Minibinder edits against a Paracoccus DUF3572 domain-containing protein

The target was a DUF3572 domain-containing protein from Paracoccus.

Target sequence: MSFSTAAAEDLALQALVFLASDEEMVAQLLAASGIAPDALRQAARDPDFLRHVLDFLCEDDQRILAFAAQQSLRPEQVVSARTALAGPGSYGWQPD

Starting binder sequence: MNKGLKISKKDYKKFIKEYKEFLKKEKEKYSKEEIEKYSKKIVDEALDYVIHKYPSEDPGKDYISIENLELILEVLIILKLRN

Here is the predicted structure of the unmutated complex.
């Protein structure tokens, strides 16, 4: 049920493939990331960016539902993979 | 406007060449046979993924840019190298 760091990174790479297959979603990822399109290839090798990819999926119900369905996973499993990459503290957009 | 997401033989050969050069730069320890095998296999897998993503019953995704297909290829290479 829980993800290892490596398995969660592999899922994040598959999430990047999923996003790249959709012109609108990959453009939204780039805007949220603040990186240029030609930087994506290098960013895919950075564990911090892979965590960001899962954050991006989890921020929108349509994104997480579509990706989870493609992977034959439940949405909470995608969230679990994101948590596995978060490390000791996570920077989130959820204010309290 | 789309007959399904098909790539020309010219573009297919271009991707094979580009992937071979990527492998040479990233993993110089691959043999010539491994480079040839992996370049074709990864390009075929990327095209298969895109084709499954764009069935004839999914009209909102009538095209994919060459740049995005290149990104898919590179990420699939990274996944392959990790496994």
């Amino acid at each position: 049920m829980s993800f290892s760091t490596a398995a969660a990174e592999d899922l994040a790479l598959q999430a990047l493939v999923f996003l790249a297959s959709d012109e609108e979603m990959v453009a939204q990822l780039l805007a949220a990331s603040g990186i240029a399109p030609d930087a994506l290839r290098q960013a895919a090798r950075d564990p911090d960016f892979l965590r960001h990819v899962l954050d991006f999926l989890c921020e929108d119900d349509q994104r997480i539902l579509a990706f989870a369905a493609q992977q034959s996973l439940r949405p909470e499993q995608v969230v679990s993979a994101r948590t596995a990459l978060a490390g000791p503290g996570s920077y989130g957009w959820q204010p309290d | 406007m789309n007959k399904g997401l098909k790539i020309s033989k010219k573009d297919y050969k271009k991707f094979i060449k580009e992937y071979k050069e990527f492998l040479k730069k990233e993993k110089e320890k691959y043999s010539k046979e491994e480079i040839e095998k992996y370049s074709k296999k990864i390009v075929d897998e990327a095209l298969d993924y895109v084709i499954h993503k764009y069935p004839s019953e999914d009209p909102g995704k009538d095209y994919i840019s060459i740049e995005n297909l290149e990104l898919i290829l590179e990420v699939l290479i990274i996944l392959k190298l990790r496994n």

All structures and binding outcomes here were predicted by computation, and none was measured.

The first mutant changed binder Glu70 to Gln, Leu71 to Met and Leu79 to Phe. Glu70 had formed a salt bridge with target Arg41, Leu71 had rested on target Ala20 and Leu40, and Leu79 on target Asp10 and Leu13. Predicted affinity was lower than for the template, meaning the best design so far, and the edits were dropped. No reliable binding pose emerged, leaving the cause open.

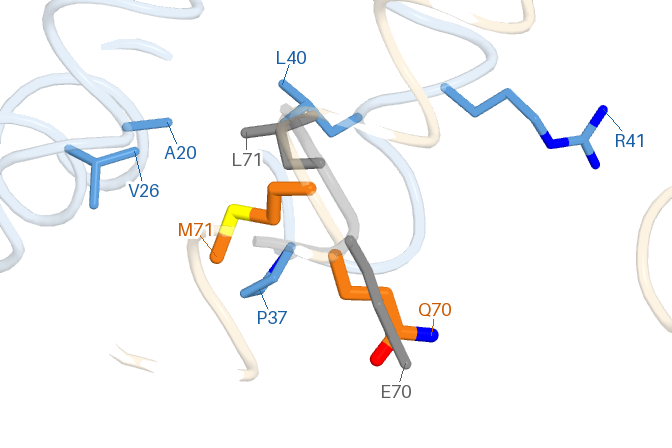
Leu71 to Met and Glu70 to Gln near target Ala20, Leu40 and Arg41, with old side chains gray, new ones orange and target residues blue. In every panel, a dashed line is a polar contact in that particular model; some don't hold up in repeat predictions, and the text doesn't count them.

Tyr49 to Trp was paired with Ile72 to Trp. Tyr49 had touched target Val17 and hydrogen-bonded to target Gln70, while Ile72 had sat against target Val17, Ala20 and Ser21. With these edits, recognition of the target was predicted to deteriorate, and the template stood. The mutant could not be placed with confidence, perhaps because tryptophan was too bulky where Ile72 met the target helix.

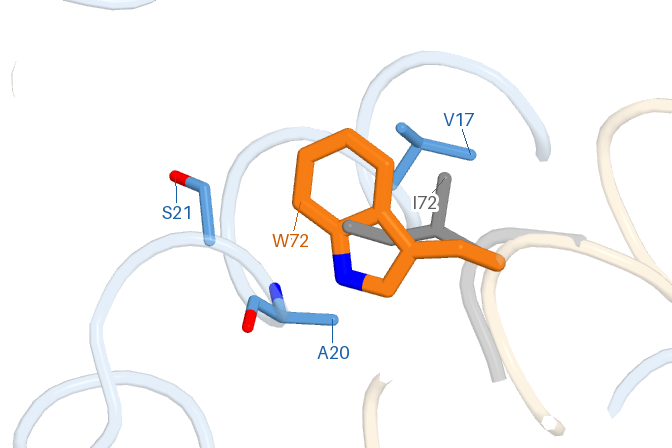
Ile72 to Trp beside target Val17, Ala20 and Ser21.

The next mutant carried Glu26 to Ile in binder helix 1 and Glu45 to Tyr in helix 2. Glu26 had formed a salt bridge with target Arg45, and Glu45 had made no lasting contact. Against the template, modelled binding was far stronger, and both edits were carried forward. Neither new side chain held the target, but the interface shifted. Binder Tyr12 reached target Ser21 and binder Leu79 reached target Gln14, while binder Tyr49 left target Val17 and, like binder Tyr54, lost its hydrogen bond. Removing the salt bridge may have freed the binder to settle better, though the edits were not separated.

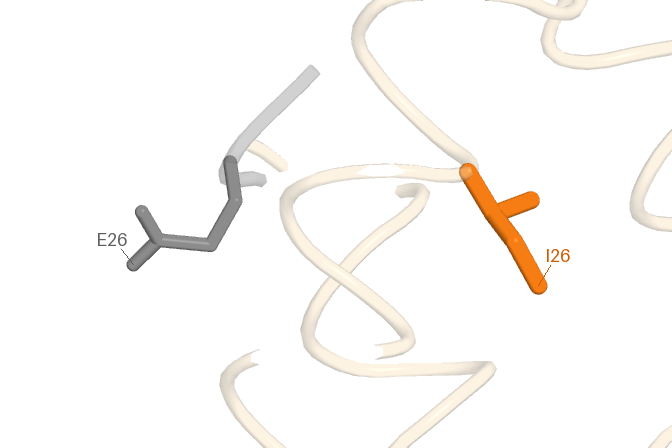
Glu26 to Ile, with the old binder laid onto the new pose and no target residue near enough to draw.

In binder helix 3, Val75 to Arg came with Ile78 to Lys. Val75 had nestled among target Leu13, Leu16 and Val17, and Ile78 had lain against target Leu13 and Arg45. This mutant was expected to bind far less avidly than the template and was discarded. It had no dependable pose. The likely trouble was placing charges on a hydrophobic patch bordered by the target's own arginines.

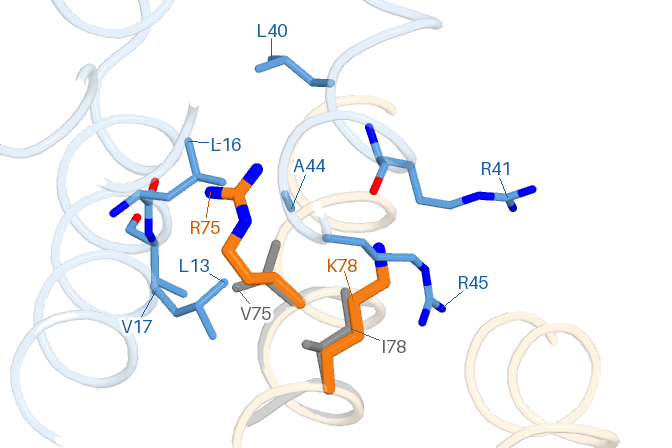
Val75 to Arg and Ile78 to Lys, laid onto the earlier pose, with target Leu13, Leu16, Val17 and Arg45.

Leu76 to Lys and Leu79 to Phe followed. Leu76 had touched target Val17, and Leu79 had covered target Asp10, Leu13 and Gln14. The predicted hold on the target was about unchanged, so the template stayed. Both replacements kept those contacts. Binder Leu71 gained target Ala20, binder Asn83 hydrogen-bonded to target Asp10, and binder Tyr12 left target Ser21. Lysine's long aliphatic stem probably stood in for leucine, and position 79 seemed to have room for a ring.

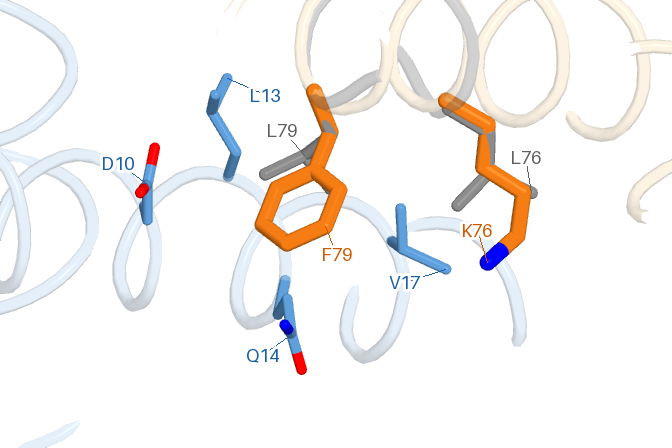
Leu79 to Phe and Leu76 to Lys with target Asp10, Leu13, Gln14 and Val17.

Met1 to Asn and Pro55 to Ala altered binder loop residues that had no persistent contact with the target. With these in place, the binder was predicted to outperform the template, and it became the new one. Neither new residue engaged the target, so the contacts did not explain the gain.

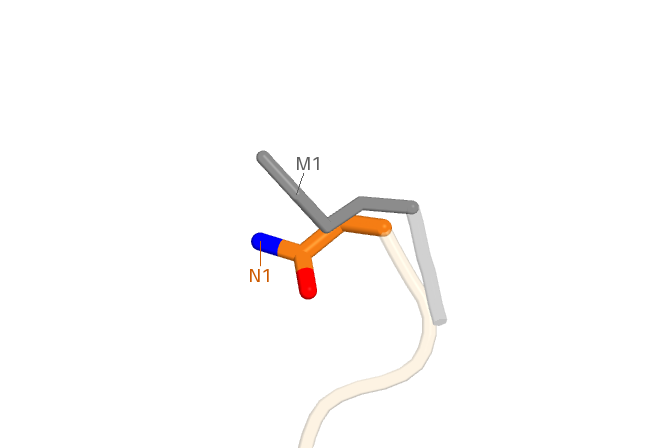
Met1 to Asn, with no target residue close enough to draw.

Another mutant combined Asn68 to Val with Glu74 to Trp. Asn68 had hydrogen-bonded to target Glu23, and Glu74 had lain along target Arg41 in a salt bridge. Computed affinity was far lower than the template's, and neither edit was kept. Val68 touched target Ala20, and Trp74 still leaned on target Arg41. Binder Ser65 lost its hydrogen bonds to target Glu23, and binder Ile72 left target Val17. Stripping that glutamate of its polar partners was a plausible cause.

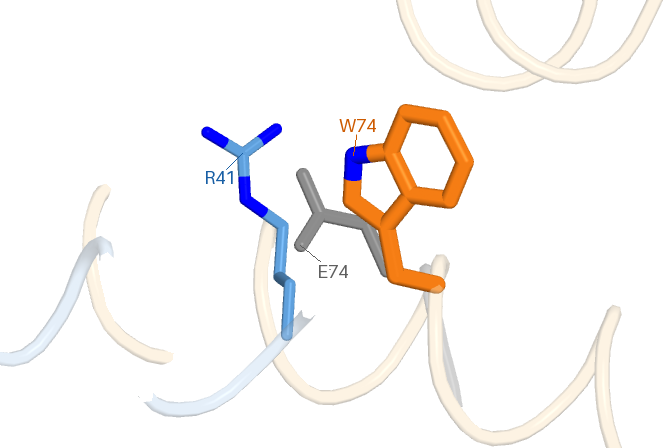
Glu74 to Trp beside target Arg41.

Glu36 to Leu, in binder helix 2, accompanied Val75 to Met. Glu36 had made no steady contact, whereas Val75 had sat on target Leu13, Leu16 and Val17. Recognition was predicted to deteriorate sharply, and the template was retained. Met75 traded target Leu13 for Ala44. Binder Leu76 and Ile78 came away from target Val17 and Arg45 respectively, although binder Arg82 added packing on target Asp10. The longer methionine may have nudged helix 3 out of its seat.

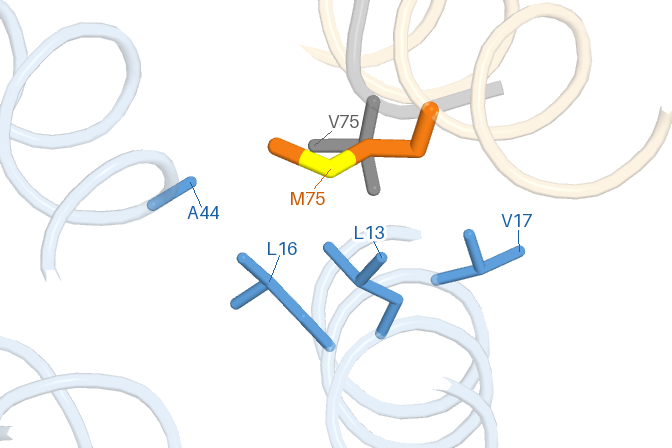
Val75 to Met among target Leu13, Leu16, Val17 and Ala44.

Ile64 to Lys, in binder strand 2, was tried with Asn83 to Arg at the C-terminus. Ile64 had pressed on target Ser21, and Asn83 had only grazed target Asp10. Relative to the template, predicted binding was far weaker, and the pair was dropped. No trustworthy complex was obtained. Position 64 may have needed a nonpolar side chain, but the terminal edit could not be excluded.

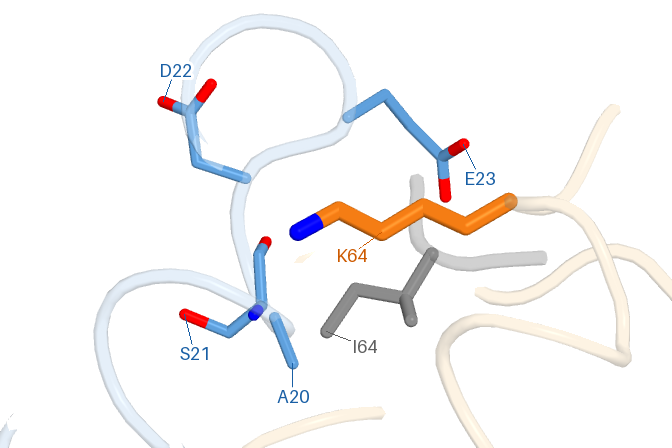
Ile64 to Lys, laid onto the earlier pose, near target Ala20, Ser21, Asp22 and Glu23.

Glu36 to Asp, Ile72 to Tyr and Glu74 to Tyr came together. Glu36 had lacked a regular partner, Ile72 had touched target Val17, Ala20 and Ser21, and Glu74 had paired with target Arg41. The mutant was expected to bind much less avidly than the template and was set aside. Its pose was uncertain, as with Trp72 earlier, again suggesting too little space for an aromatic ring at binder position 72.

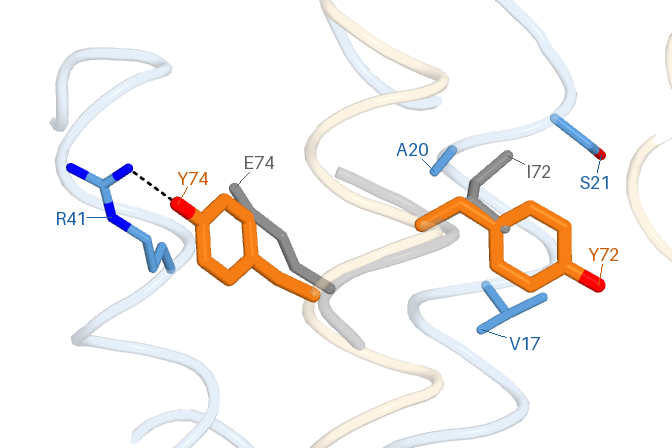
Ile72 to Tyr and Glu74 to Tyr with target Val17, Ala20, Ser21 and Arg41.

The next edits were Lys53 to Asn, Ile64 to Val and Asn83 to Gln. Lys53, in helix 2, had made no stable contact, Ile64 had rested on target Ser21, and Asn83 had brushed target Asp10. The modelled hold on the target tightened, and this mutant became the template. Val64 stayed on target Ser21, while Asn53 and Gln83 had no lasting partners. A smaller branched side chain apparently sufficed at 64, but the contacts gave no clear reason for the improvement.

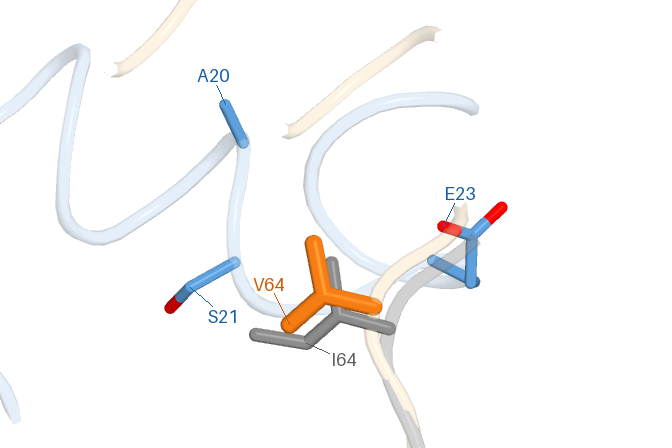
Ile64 to Val near target Ala20, Ser21 and Glu23.

Tyr12 to Met, Ser65 to His and Glu70 to Trp were made on that template. Tyr12 had touched target Ser21, Ser65 had hydrogen-bonded to target Glu23 through backbone and side chain, and Glu70 had formed a salt bridge with target Arg41. The binder was predicted to underperform the template by a wide margin and was not kept. Met12 scarcely reached its partner, His65 retained a side-chain bond but not the backbone one, and Trp70 lay on target Leu40 and Arg41. Binder Leu71 moved from target Arg41 toward Leu16 and Ala20, and binder Lys9 and Leu76 lost their contacts. The bulkier residues may have displaced the binder.

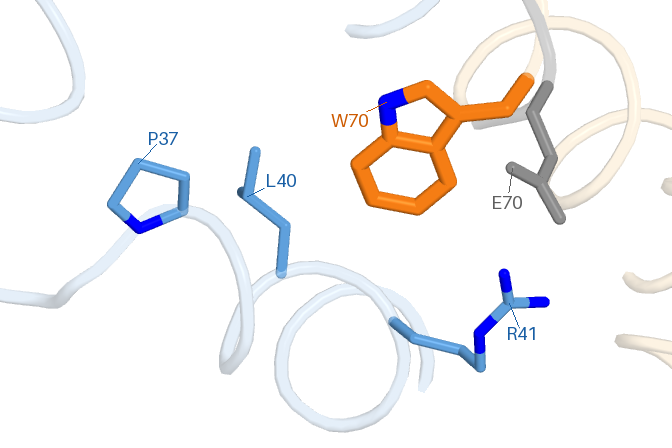
Glu70 to Trp beside target Pro37, Leu40 and Arg41.

Ile72 to Leu was combined with Glu74 to Asp. Ile72 had covered target Val17, Ala20 and Ser21, and Glu74 had by now bridged both target Arg41 and Arg45. Predicted affinity was lower, so the template remained. Leu72 kept the same neighbours, but Asp74 reached only target Arg41. Binder Val75 and Arg82 added contacts with target Leu16 and Leu13 respectively. Either aspartate's shorter reach or leucine's different branching could have been responsible.

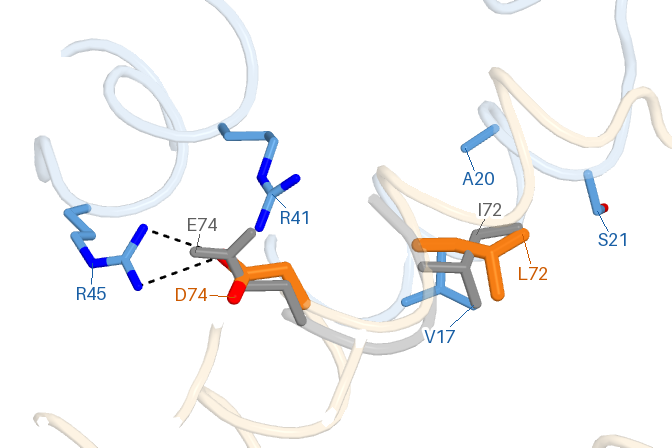
Ile72 to Leu and Glu74 to Asp with target Val17, Ala20, Ser21, Arg41 and Arg45.

Glu74 to Trp returned alongside Leu76 to Ile. Glu74 had paired with target Arg41 and Arg45, and Leu76 had touched target Val17. Recognition was expected to continue essentially unaltered, and the edits were not adopted. Trp74 lay against target Arg41, the salt bridges from binder positions 70 and 74 disappeared, and Ile76 only skimmed target Val17. An indole against arginine may have compensated for the lost charge pairs. This also pointed to Asn68 to Val as the likelier problem in the earlier Trp74 mutant.

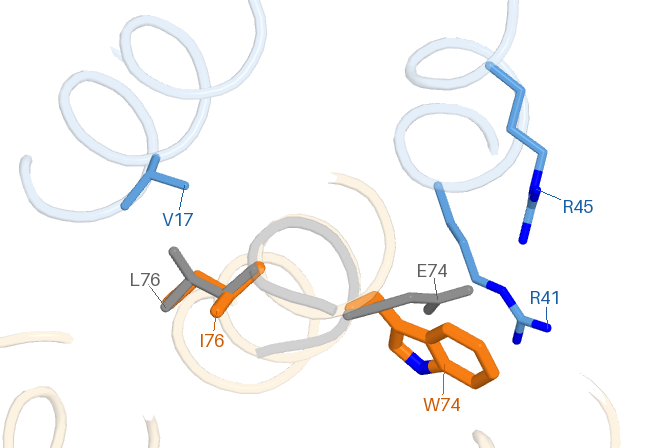
Glu74 to Trp and Leu76 to Ile with target Val17, Arg41 and Arg45.

Leu76 to Tyr came with Ile78 to Leu. Leu76 had leaned on target Val17, and Ile78 on target Leu13 and Arg45. Computed binding was roughly equivalent to that of the template, which stayed. Both positions kept their partners, and Leu78 added target Ala44. Binder Glu36 paired with target Arg45 and binder Val75 reached target Leu16, while binder Ser65 lost its backbone bond to target Glu23. Both edited sites seemed to accept other shapes that preserved the packing.

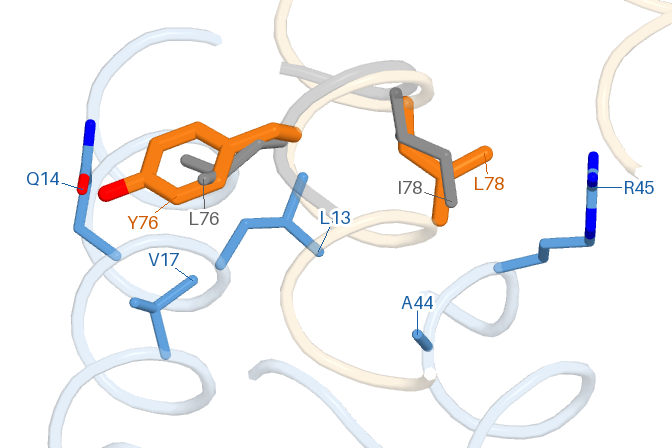
Ile78 to Leu and Leu76 to Tyr with target Leu13, Val17, Ala44 and Arg45.

Ile26 to Glu, Lys41 to Glu and Ile77 to Val changed one residue in each binder helix, none of them in steady contact with the target. The mutant was predicted to bind far less avidly than the template and was discarded. Glu26 regained its salt bridge to target Arg45, and binder Tyr49 and Tyr54 resumed contacts seen in the starting design, while binder Lys9, Tyr12 and Tyr63 lost theirs with target Ser21 and Glu23. This largely reversed the earlier shift, suggesting that Glu26 drew the binder into a poorer pose, although it was never edited alone.

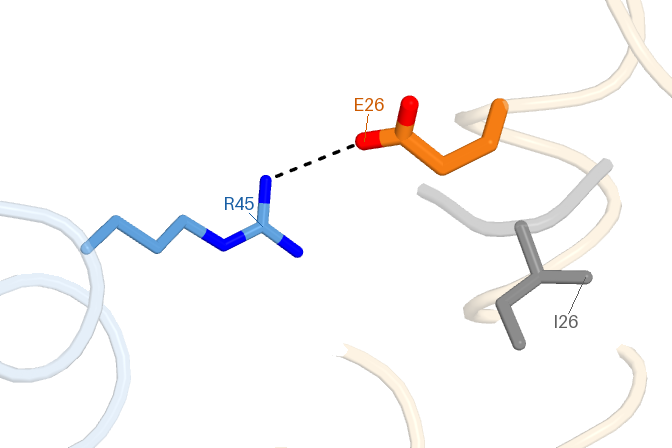
Ile26 to Glu near target Arg45, with the old binder laid onto the new pose.

Ser65 to Met was paired with Leu79 to Phe. Ser65 had hydrogen-bonded to target Glu23, and Leu79 had rested on target Asp10, Leu13 and Gln14. The predicted hold was about the same, and the template was retained. Met65 kept the backbone bond and lay against target Glu23, Phe79 kept leucine's contacts, and binder Val75 added target Leu16. Packing by methionine may have offset the missing hydroxyl.

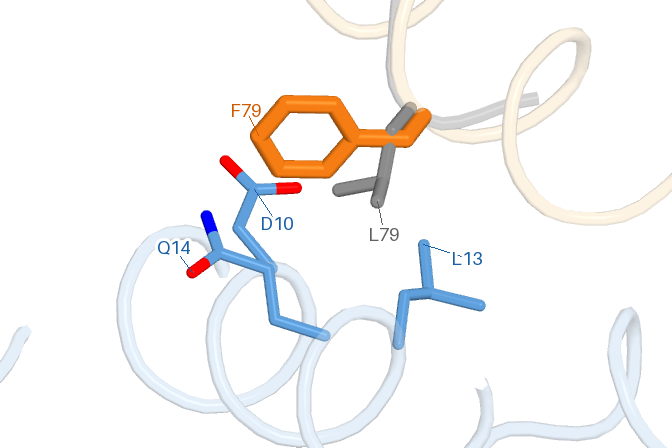
Leu79 to Phe with target Asp10, Leu13 and Gln14.

Val64 to Met accompanied Glu74 to Asp. Val64 had touched target Ser21, and Glu74 had bridged target Arg41 and Arg45. With these edits in place, the binder was computed to underperform the template and was dropped. Met64 stayed on target Ser21, while Asp74 touched target Arg41 without any salt bridge. Binder Tyr12, Tyr63 and Leu76 also lost contacts. Aspartate plausibly offered neither glutamate's reach nor tryptophan's broad surface, though Met64 may have contributed.

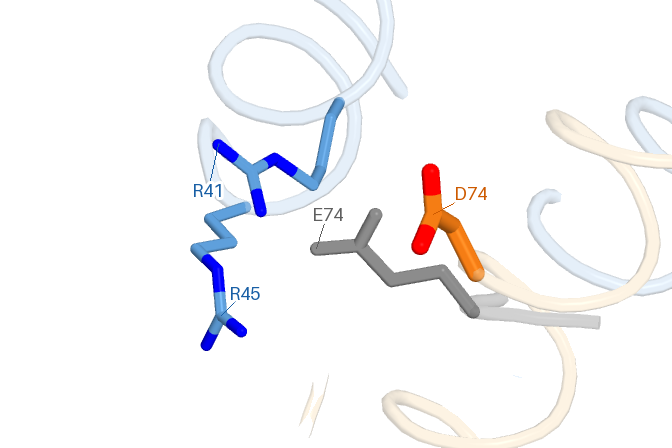
Glu74 to Asp beside target Arg41 and Arg45.

Val64 to Gln was tried with Leu71 to Asp. Val64 had sat on target Ser21, and Leu71 against target Leu40 and Arg41. Predicted affinity was far lower, and the template stood. Gln64 hydrogen-bonded to the backbone of target Ser21, and Asp71 formed a salt bridge with target Arg41. However, binder Lys9 lost its bond to target Ser21, and target Glu23 lost binder Tyr63 and the side-chain bond from binder Ser65. The new polar contacts probably did not repay the cost of desolvating a carboxylate beside target Leu40.

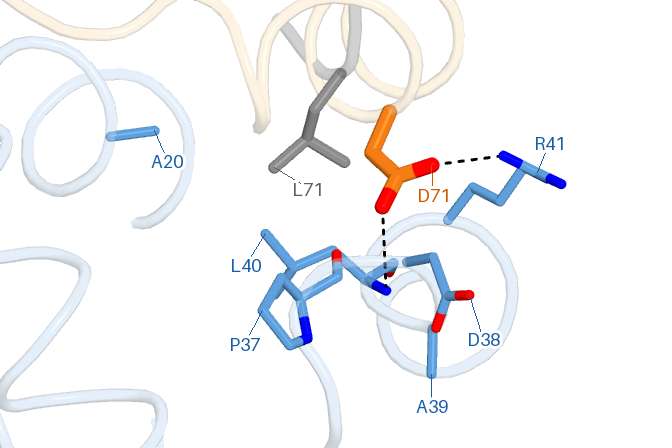
Leu71 to Asp near target Ala20, Pro37, Leu40 and Arg41.

The best design overall carried Met1 to Asn, Glu26 to Ile, Glu45 to Tyr, Lys53 to Asn, Pro55 to Ala, Ile64 to Val and Asn83 to Gln. It was predicted to bind far better than the starting design, with a confidently modelled interface. Of its edited residues, only Val64 steadily touched the target.

Final binder sequence: NNKGLKISKKDYKKFIKEYKEFLKKIKEKYSKEEIEKYSKKIVDYALDYVIHNYASEDPGKDYVSIENLELILEVLIILKLRQ

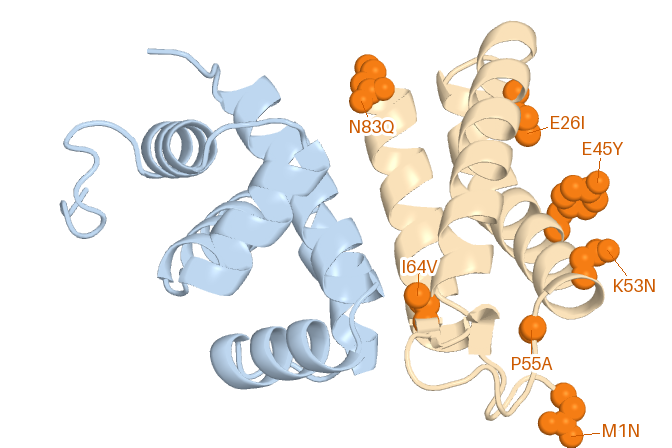
The final complex, with the target pale blue, the binder pale orange and side chains that differ from the start as orange spheres.

The predictions favored a binder whose helix 3 laid aliphatic side chains across target Leu13, Val17, Ala20 and Leu40. Binder Leu71, Ile72 and Val75 appeared the most demanding, since every mutant that altered one fared worse, though always in company with other edits. Binder position 78 accepted Ile or Leu, 79 accepted Leu or Phe, and 76 tolerated Lys, Ile or Tyr in place of Leu.

Around that core, the predictions favored partners for the target's charges: binder Ser65 and Asn68 at target Glu23, binder Glu70 and Glu74 toward the target's Arg41 and Arg45, and binder Arg82, never edited, at target Glu9 and Asp10. Met65 and Trp74 were workable alternatives. Target Ser21 was best met by a branched nonpolar residue at binder position 64, supported by binder Lys9 and Tyr12. On the binder, the predictions argued against aromatic rings at 72, longer side chains at 75, charges at 64, 71, 75 or 78, aspartate at 74, and glutamate at 26, whose salt bridge accompanied much weaker predicted binding.